The binder covers a largely hydrophobic face of a phosphatidylglycerol/phosphatidylinositol transfer protein from Aspergillus, where several strands present aliphatic and aromatic side chains beside a more polar loop. Every structure here is modelled, and every verdict on binding is a prediction drawn from such a model, not a measurement.

The target sequence is: MKVPYFLTFFAATVSSQNVVLGLPAGQNLAPGSSTVVQIQKPMTLTGSQEVTVVIGLSSCVEYKCYPAADTMGTILYIGPYDPEQHEYSQPPYQNITVTIPQAIPKGNAQLNLAHFSLVATSAWPYLETLNQTVLIV

The starting binder, a helical miniprotein of 82 residues, is: DIDRQESVFAKFIKLVMKGAGLSPEEQEEIVDEVMAEFFDRLRKASSSSDDGDIPSDDEELEKAFKAALDYAVERIKERARR

The predicted pose of the binder on its target:
Amino acid sequence: MKVPYFLTFFAATVSSQNVVLGLPAGQNLAPGSSTVVQIQKPMTLTGSQEVTVVIGLSSCVEYKCYPAADTMGTILYIGPYDPEQHEYSQPPYQNITVTIPQAIPKGNAQLNLAHFSLVATSAWPYLETLNQTVLIV
Amino acid sequence: DIDRQESVFAKFIKLVMKGAGLSPEEQEEIVDEVMAEFFDRLRKASSSSDDGDIPSDDEELEKAFKAALDYAVERIKERARR
């Protein structure tokens, strides 16, 4: 019995098991503006150690939105992920401020998240990708 | 199992490089460099207690992943000129 199948299976379900991607200021983003990307870490069945997250943005105007697992688009953030408890009624989270590229076409776009962590006590590497549809206004 | 861990890590690095707009040749070069750095750090960690090739401590494996990732991020930034 391979442990990776269990971890992959959990990661494949709705992608809400490890982290939740949110946009507190809304999903209408202006070129050149700054916005906050909120990444929440809900309680998981196994412990994990955070390594890195990547936030990217892809335009979907010319083509359909490609899956986040295939491309991040323009990288807006790559660095540590250190969620902290803020409100008792919410999971720990980190707010990361990013700047929307000035040149991005107006219209449909996709905010992409790649989350690399080490899960369980054996420090098993785990990669998940999430996305959020946005509108460039 | 170690082969799968390497595959997940390599997959993540490739995903980052696609977002940075690197050419396929640059991507292959960076992957090779990053994996070499990763294994070098594993060897250094294992030499602290024996001649073993693989660390016996999950904490040392975690340190190797973080260090190799930091190296990869810097190399990608250098090549992408962003």

The binder meets the target mainly with its first and third helices. Each design is made from, and compared with, the baseline, meaning the best design so far.

What does D1E do at the binder's N-terminus? Predicted binding is unchanged. Neither aspartate nor the longer glutamate holds a contact with the target, and the charge is the same. A few contacts shift elsewhere without a net effect, and the starting design remains the baseline.

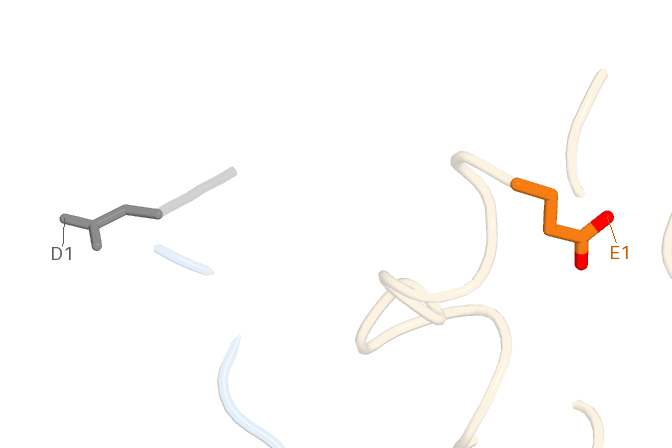
D1E, with the old side chain in gray and the new one in orange; target residues, blue in these close-ups, are too distant to be drawn here. Dashes in these pictures mark polar contacts in a single prediction; some don't hold up in repeat predictions, and the text doesn't count them.

How does F12Y fare in the binder's first helix? It is predicted to weaken binding. F12 lies against target T52, V54, A114, F116 and L127, a mostly nonpolar patch. The tyrosine version has no reliable modelled placement, so the reason is an inference: the added hydroxyl may lack room or a hydrogen-bonding partner.

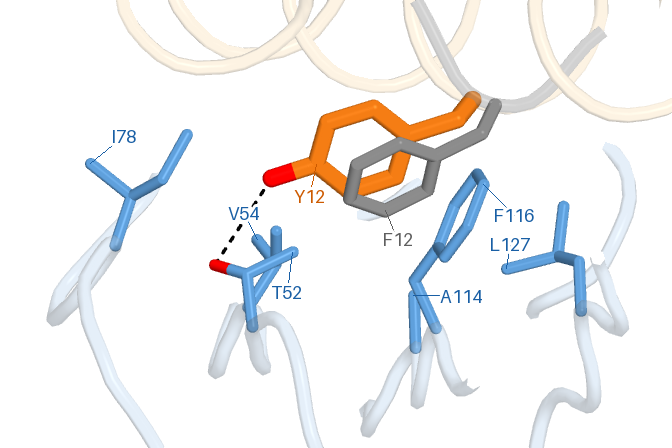
F12Y among target T52, V54, I78, A114, F116 and L127.

What follows from V8L, a turn earlier on that helix? Predicted binding is reduced. Binder V8 rests on target P125 and Y126, and with leucine the model cannot settle on a trustworthy complex. Both side chains are hydrophobic, which suggests that leucine's extra length or different branching is the difficulty.

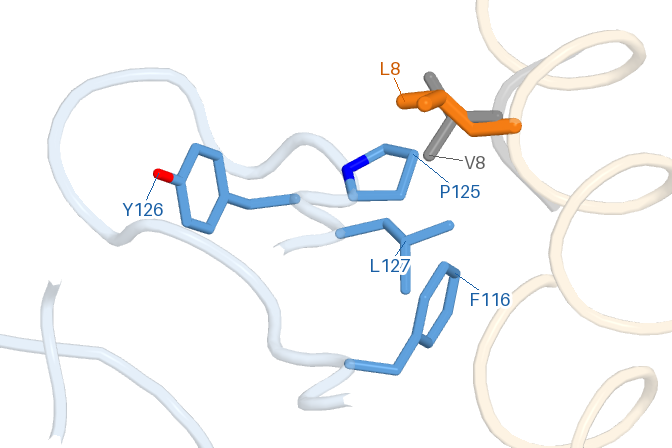
V8L beside target F116, P125, Y126 and L127.

What about L61F in the binder's third helix? Predicted binding stays about the same. Leucine only grazes target S122 and A123, and phenylalanine only grazes A123. The larger ring finds no substantial new packing at this edge, and it is not kept.

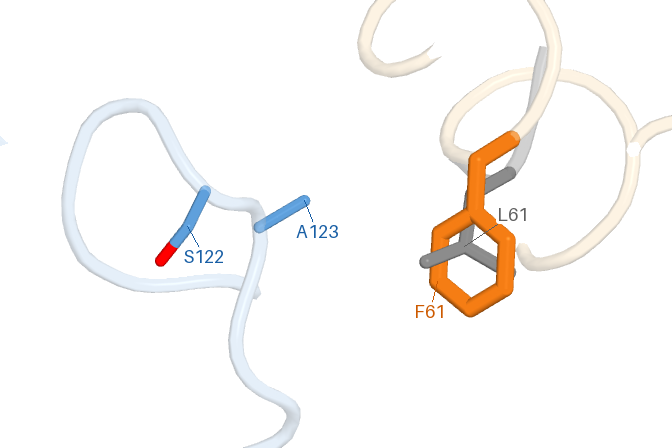
L61F near target S122 and A123.

How does Q5V play out in the loop before the binder's first helix? It leaves predicted binding unchanged. Glutamine leans on target W124 and P125, whereas the shorter valine reaches only P125. Nonpolar contacts are gained and lost elsewhere, with no overall advantage, so Q5 stays.

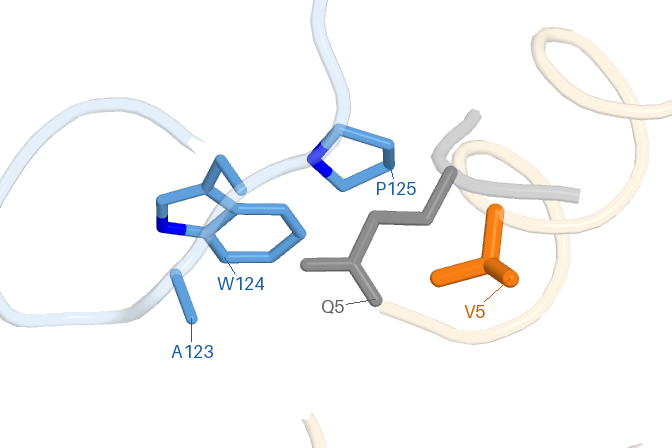
Q5V next to target A123, W124 and P125.

What happens with G19I, in the loop after the binder's first helix? It is predicted to weaken binding greatly. G19 sits just at the edge of contact with target G73, T74 and I75, and the isoleucine version yields no dependable arrangement. A branched side chain may not fit here, or the loop may need backbone angles that only glycine adopts easily.

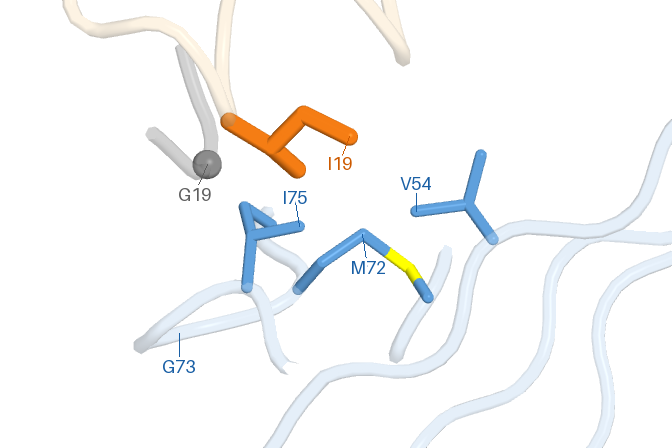
G19I with target V54, M72, G73 and I75.

What is the effect of L15I, late in the binder's first helix? Predicted binding is essentially unchanged. Leucine packs against target T71 and M72; isoleucine instead touches D70 and forms a backbone-to-backbone hydrogen bond with M72. Binder V16 also reaches target V54, while binder Q5 leaves target W124. These exchanges appear to balance, and the baseline stands.

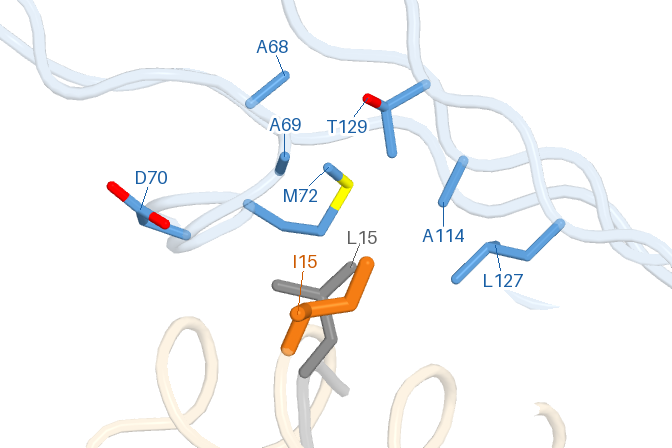
L15I amid target A68, A69, D70, M72, A114, L127 and T129.

Where does F38W, in the binder's second helix, lead? Predicted binding holds level. Neither aromatic side chain makes a lasting contact with the target, so the larger ring adds nothing directly to the interface. The mutation is dropped.

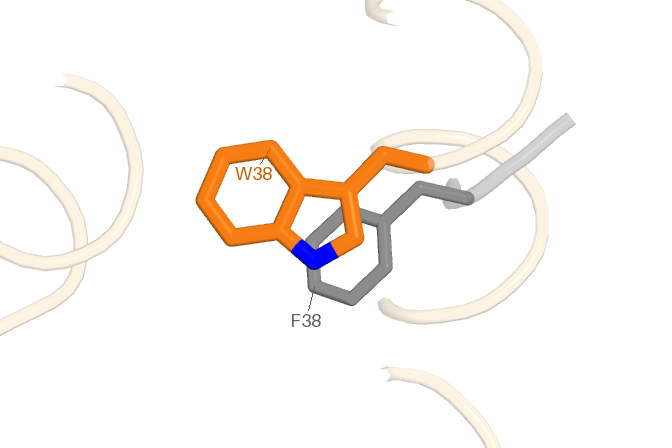
F38W, with no target residue near enough to draw.

How does the binder's third helix respond to K66F? Predicted binding is reduced. K66 lies against target V51, and the phenylalanine version cannot be placed with confidence. Lysine can offer its hydrocarbon stem while keeping its charge in water; a rigid ring may suit this spot less well, between target V51 and the polar Q49 and E50.

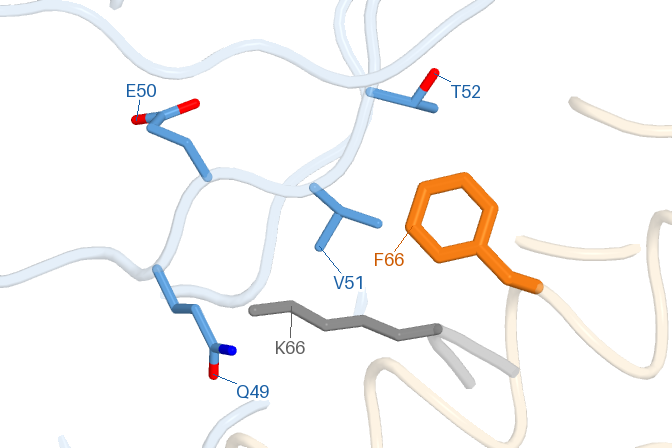
K66F alongside target Q49, E50, V51 and T52.

What comes of L69I, a turn further along? It is predicted to strengthen binding. Binder L69 touches only target V51, whereas isoleucine packs against V51, T52 and F116. Binder V8 also gains target F116, though binder Q5 loses target W124. The two side chains are isomers, so the likely benefit is shape: branching nearer the backbone seems to fit these strands better. This design becomes the baseline.

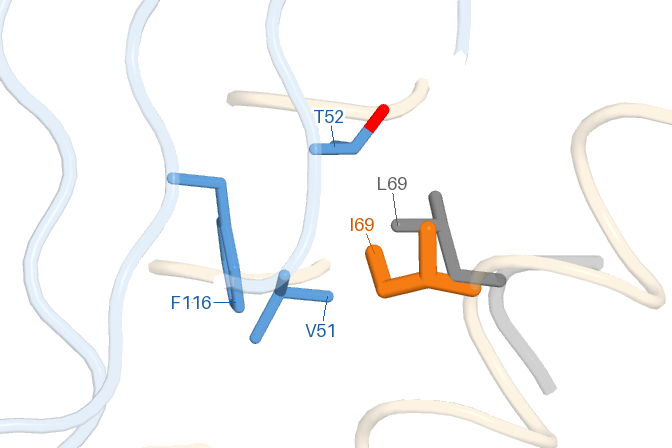
L69I with target V51, T52 and F116.

And I69Y, at the same binder position? Predicted binding is sharply reduced. Isoleucine's packing on target V51, T52 and F116 gives way to a complex too uncertain to interpret. Taken together, the variants here suggest a site that accepts an aliphatic side chain, prefers isoleucine's shape and struggles with a large ring bearing a hydroxyl. I69 stays.

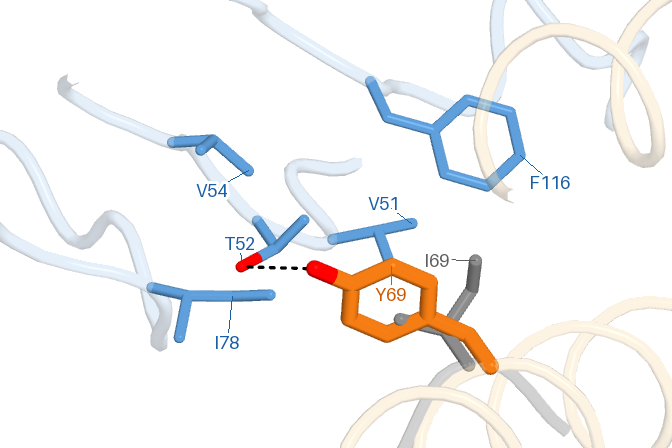
I69Y among target V51, T52, V54, I78 and F116.

What does F12L do in the binder's first helix? Predicted binding is improved. In the baseline, F12 contacts target T52, V54, F116 and L127; leucine keeps only F116 and L127. However, binder V16 now reaches target V54, binder L61 reaches target L118 and binder I69 reaches target I78, while binder L15 and L61 give up target T71 and A123, respectively. A smaller side chain may let both helices settle better, which also fits the result with the bulkier tyrosine. F12L joins L69I in the baseline.

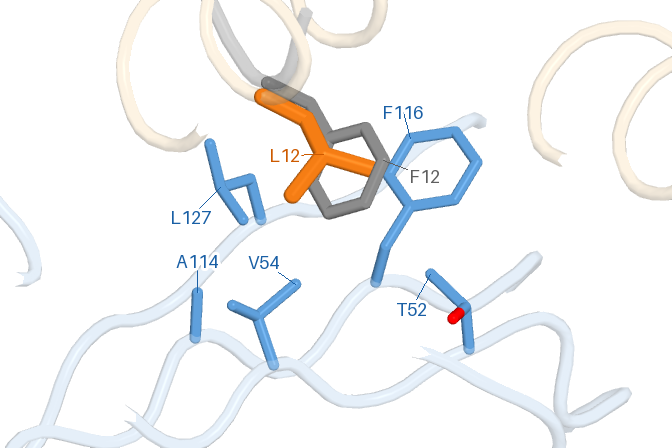
F12L against target T52, V54, A114, F116 and L127.

How does L61I fare on this baseline? Predicted binding is unchanged. Binder L61 packs on target L118, while isoleucine merely brushes L118 and A123. Binder L15 regains target T71, which may offset the looser contact. Leucine is retained.

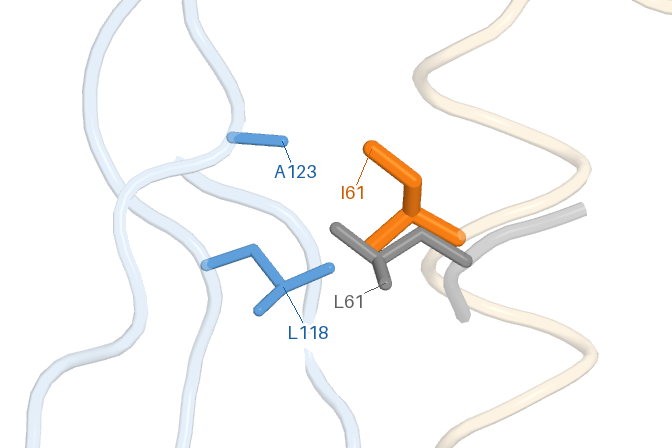
L61I near target L118 and A123.

What do L15I and A20Q do together, in the binder's first helix and the loop after it? The pair is predicted to strengthen binding. Binder L15 now rests on target A69 and D70; isoleucine packs on D70 and M72 and makes a backbone-to-backbone hydrogen bond with M72. Binder A20 has no stable contact, but glutamine hydrogen-bonds to the backbone of target G73. Binder V16 gains target I75, and binder K18 trades a hydrogen bond to target D70's backbone for packing and a hydrogen bond at T71.

The binder thus seems better matched to the exposed backbone of this target loop. L15I alone makes no difference on the starting design, but it is untested alone on this baseline, as is A20Q, so the credit belongs to the pair. Both enter the baseline.

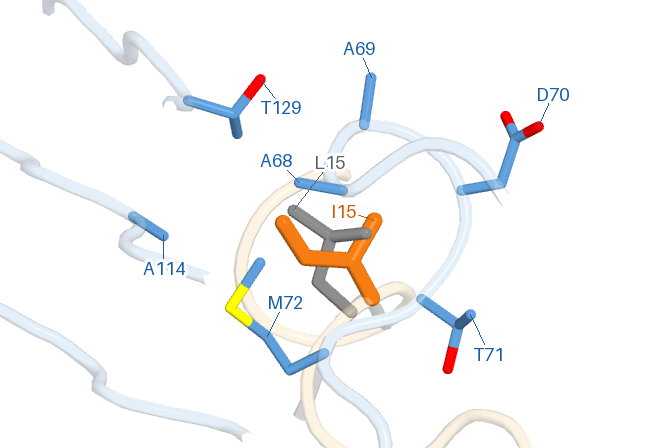
L15I, from the design that also carries A20Q, with target A68, A69, D70, T71, M72, A114 and T129.

What does Q5T bring near the binder's N-terminus? Predicted binding does not move appreciably. Glutamine has no persistent contact in this baseline, and threonine picks up target P125. As with valine earlier, touching that proline from this peripheral position seems to matter little, and Q5 remains.

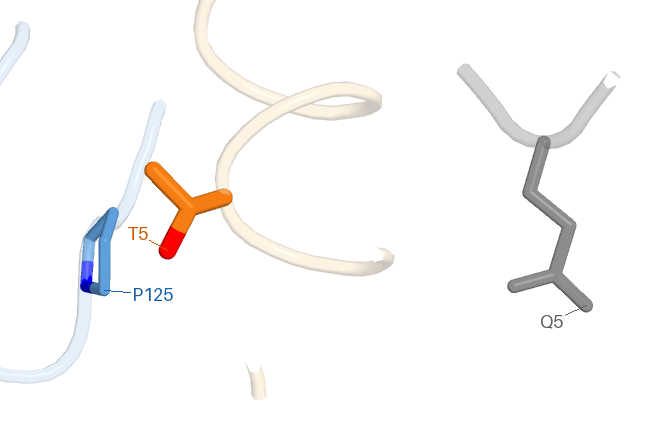
Q5T beside target P125.

What results from combining L61I and F65R in the binder's third helix? Predicted binding is greatly reduced. Binder position 61 loses its contact with target L118. Binder F65 covers target F116, L118 and P125, of which arginine keeps only L118, and the hydrogen bond from binder E62 to target Q49 disappears. Placing a charge on a hydrophobic patch is a plausible cause, but this design alone cannot separate the mutations. Neither is kept.

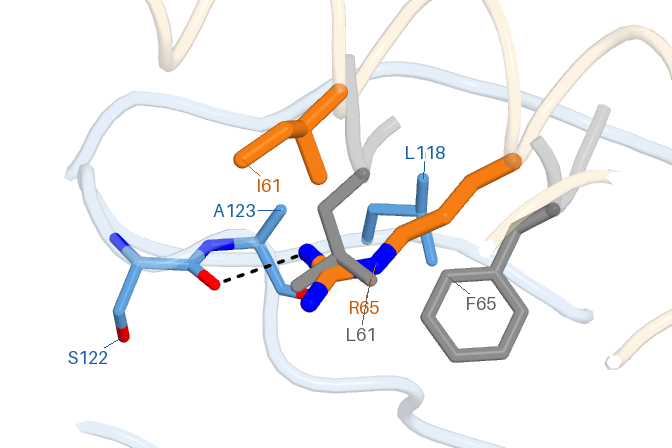
L61I and F65R with target L118, S122 and A123.

How does the charge reversal R4E, in the binder's opening loop, turn out? Predicted binding is unchanged. Neither arginine nor glutamate contacts the target consistently, so the sign of the charge appears unimportant here. The baseline keeps R4.

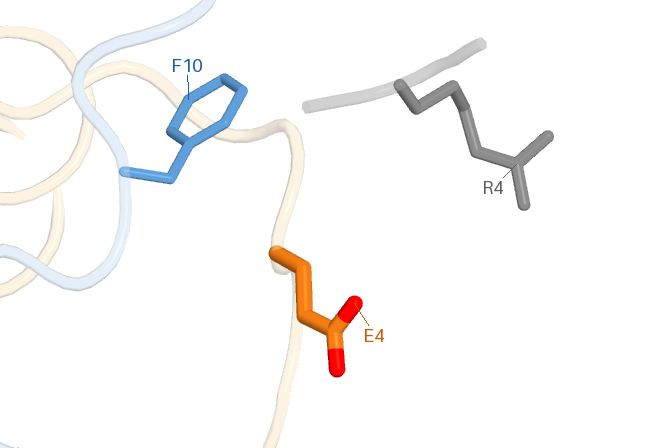
R4E with target F10.

What does L61I do by itself on the current baseline? It leaves predicted binding about the same. Binder L61's packing on target L118 again becomes a glancing contact with L118 and A123. The position seems tolerant, and this mutation alone does not reproduce the loss seen with the pair. L61 stays.

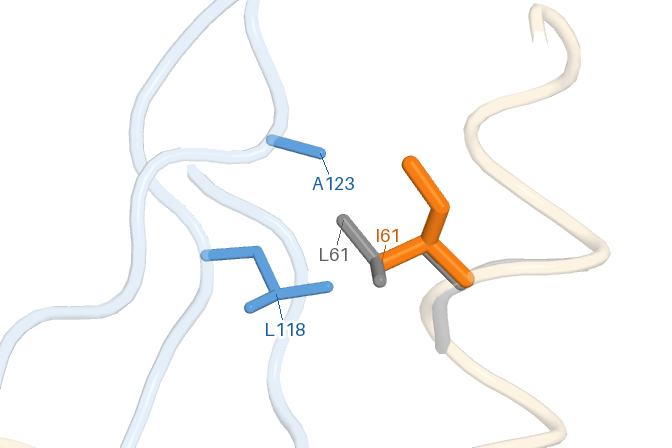
L61I close to target L118 and A123.

What does F65R do by itself? It is predicted to weaken binding severely. Binder R65 hydrogen-bonds to target Q49 but abandons the phenylalanine's packing on F116, L118 and P125. Binder R4 and Q5 find new contacts, while binder V8, D58 and L61 lose packing on target Y126, Q49 and L118, respectively. The polar bond apparently cannot replace the ring's hydrophobic cover. F65R alone is therefore enough for a large predicted loss like that of the pair, and F65 is retained.

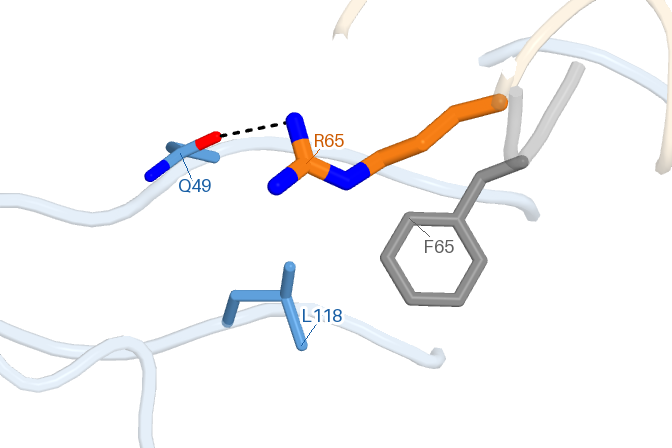
F65R with target Q49 and L118.

The best design overall carries F12L, L15I, A20Q and L69I. Its modelled interface is confident, and its predicted binding is far better than that of the starting design.

Its sequence is: DIDRQESVFAKLIKIVMKGQGLSPEEQEEIVDEVMAEFFDRLRKASSSSDDGDIPSDDEELEKAFKAAIDYAVERIKERARR

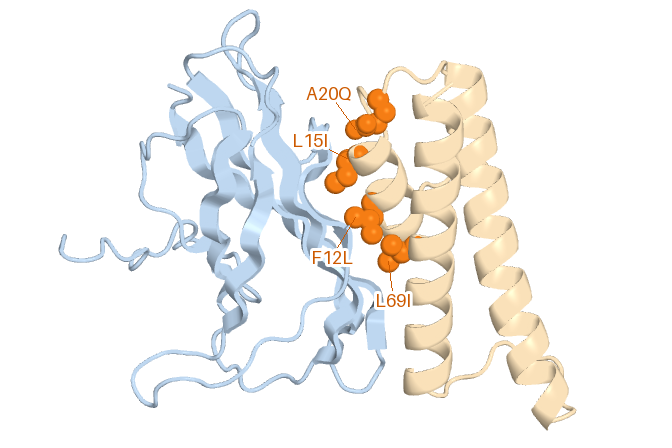
The whole final complex, with the target in pale blue, the binder in pale orange and the side chains that differ from the start as orange spheres.

The predictions favor a binder that covers the target's hydrophobic strands with nonpolar side chains of the right size. Binder V8, F9, L12 and F65 gather around target F116, with V8 and L12 extending to target L127 and F65 to target L118 and P125. Binder V16, I69 and V73 meet target I78, and I69 also touches target T52. Among the variants tried, the preferences are compact valine at binder position 8, leucine over an aromatic ring at 12, phenylalanine at 65 and isoleucine at 69.

At the rim, the models favor binder I15 and Q20 together, hydrogen-bonded to the backbone of target M72 and G73, with glycine kept at binder position 19. On the other side, binder E62 bonds to target Q49 and binder K66 lies on target V51. Binder positions 1, 4, 5, 38 and 61 tolerate the mutations tried but offer no predicted gain. What the predictions disfavor is extra bulk at binder positions 8, 12, 19 and 69, a ring in place of K66, and above all, alongside isoleucine at 19 and tyrosine at 69, a charged arginine in place of F65.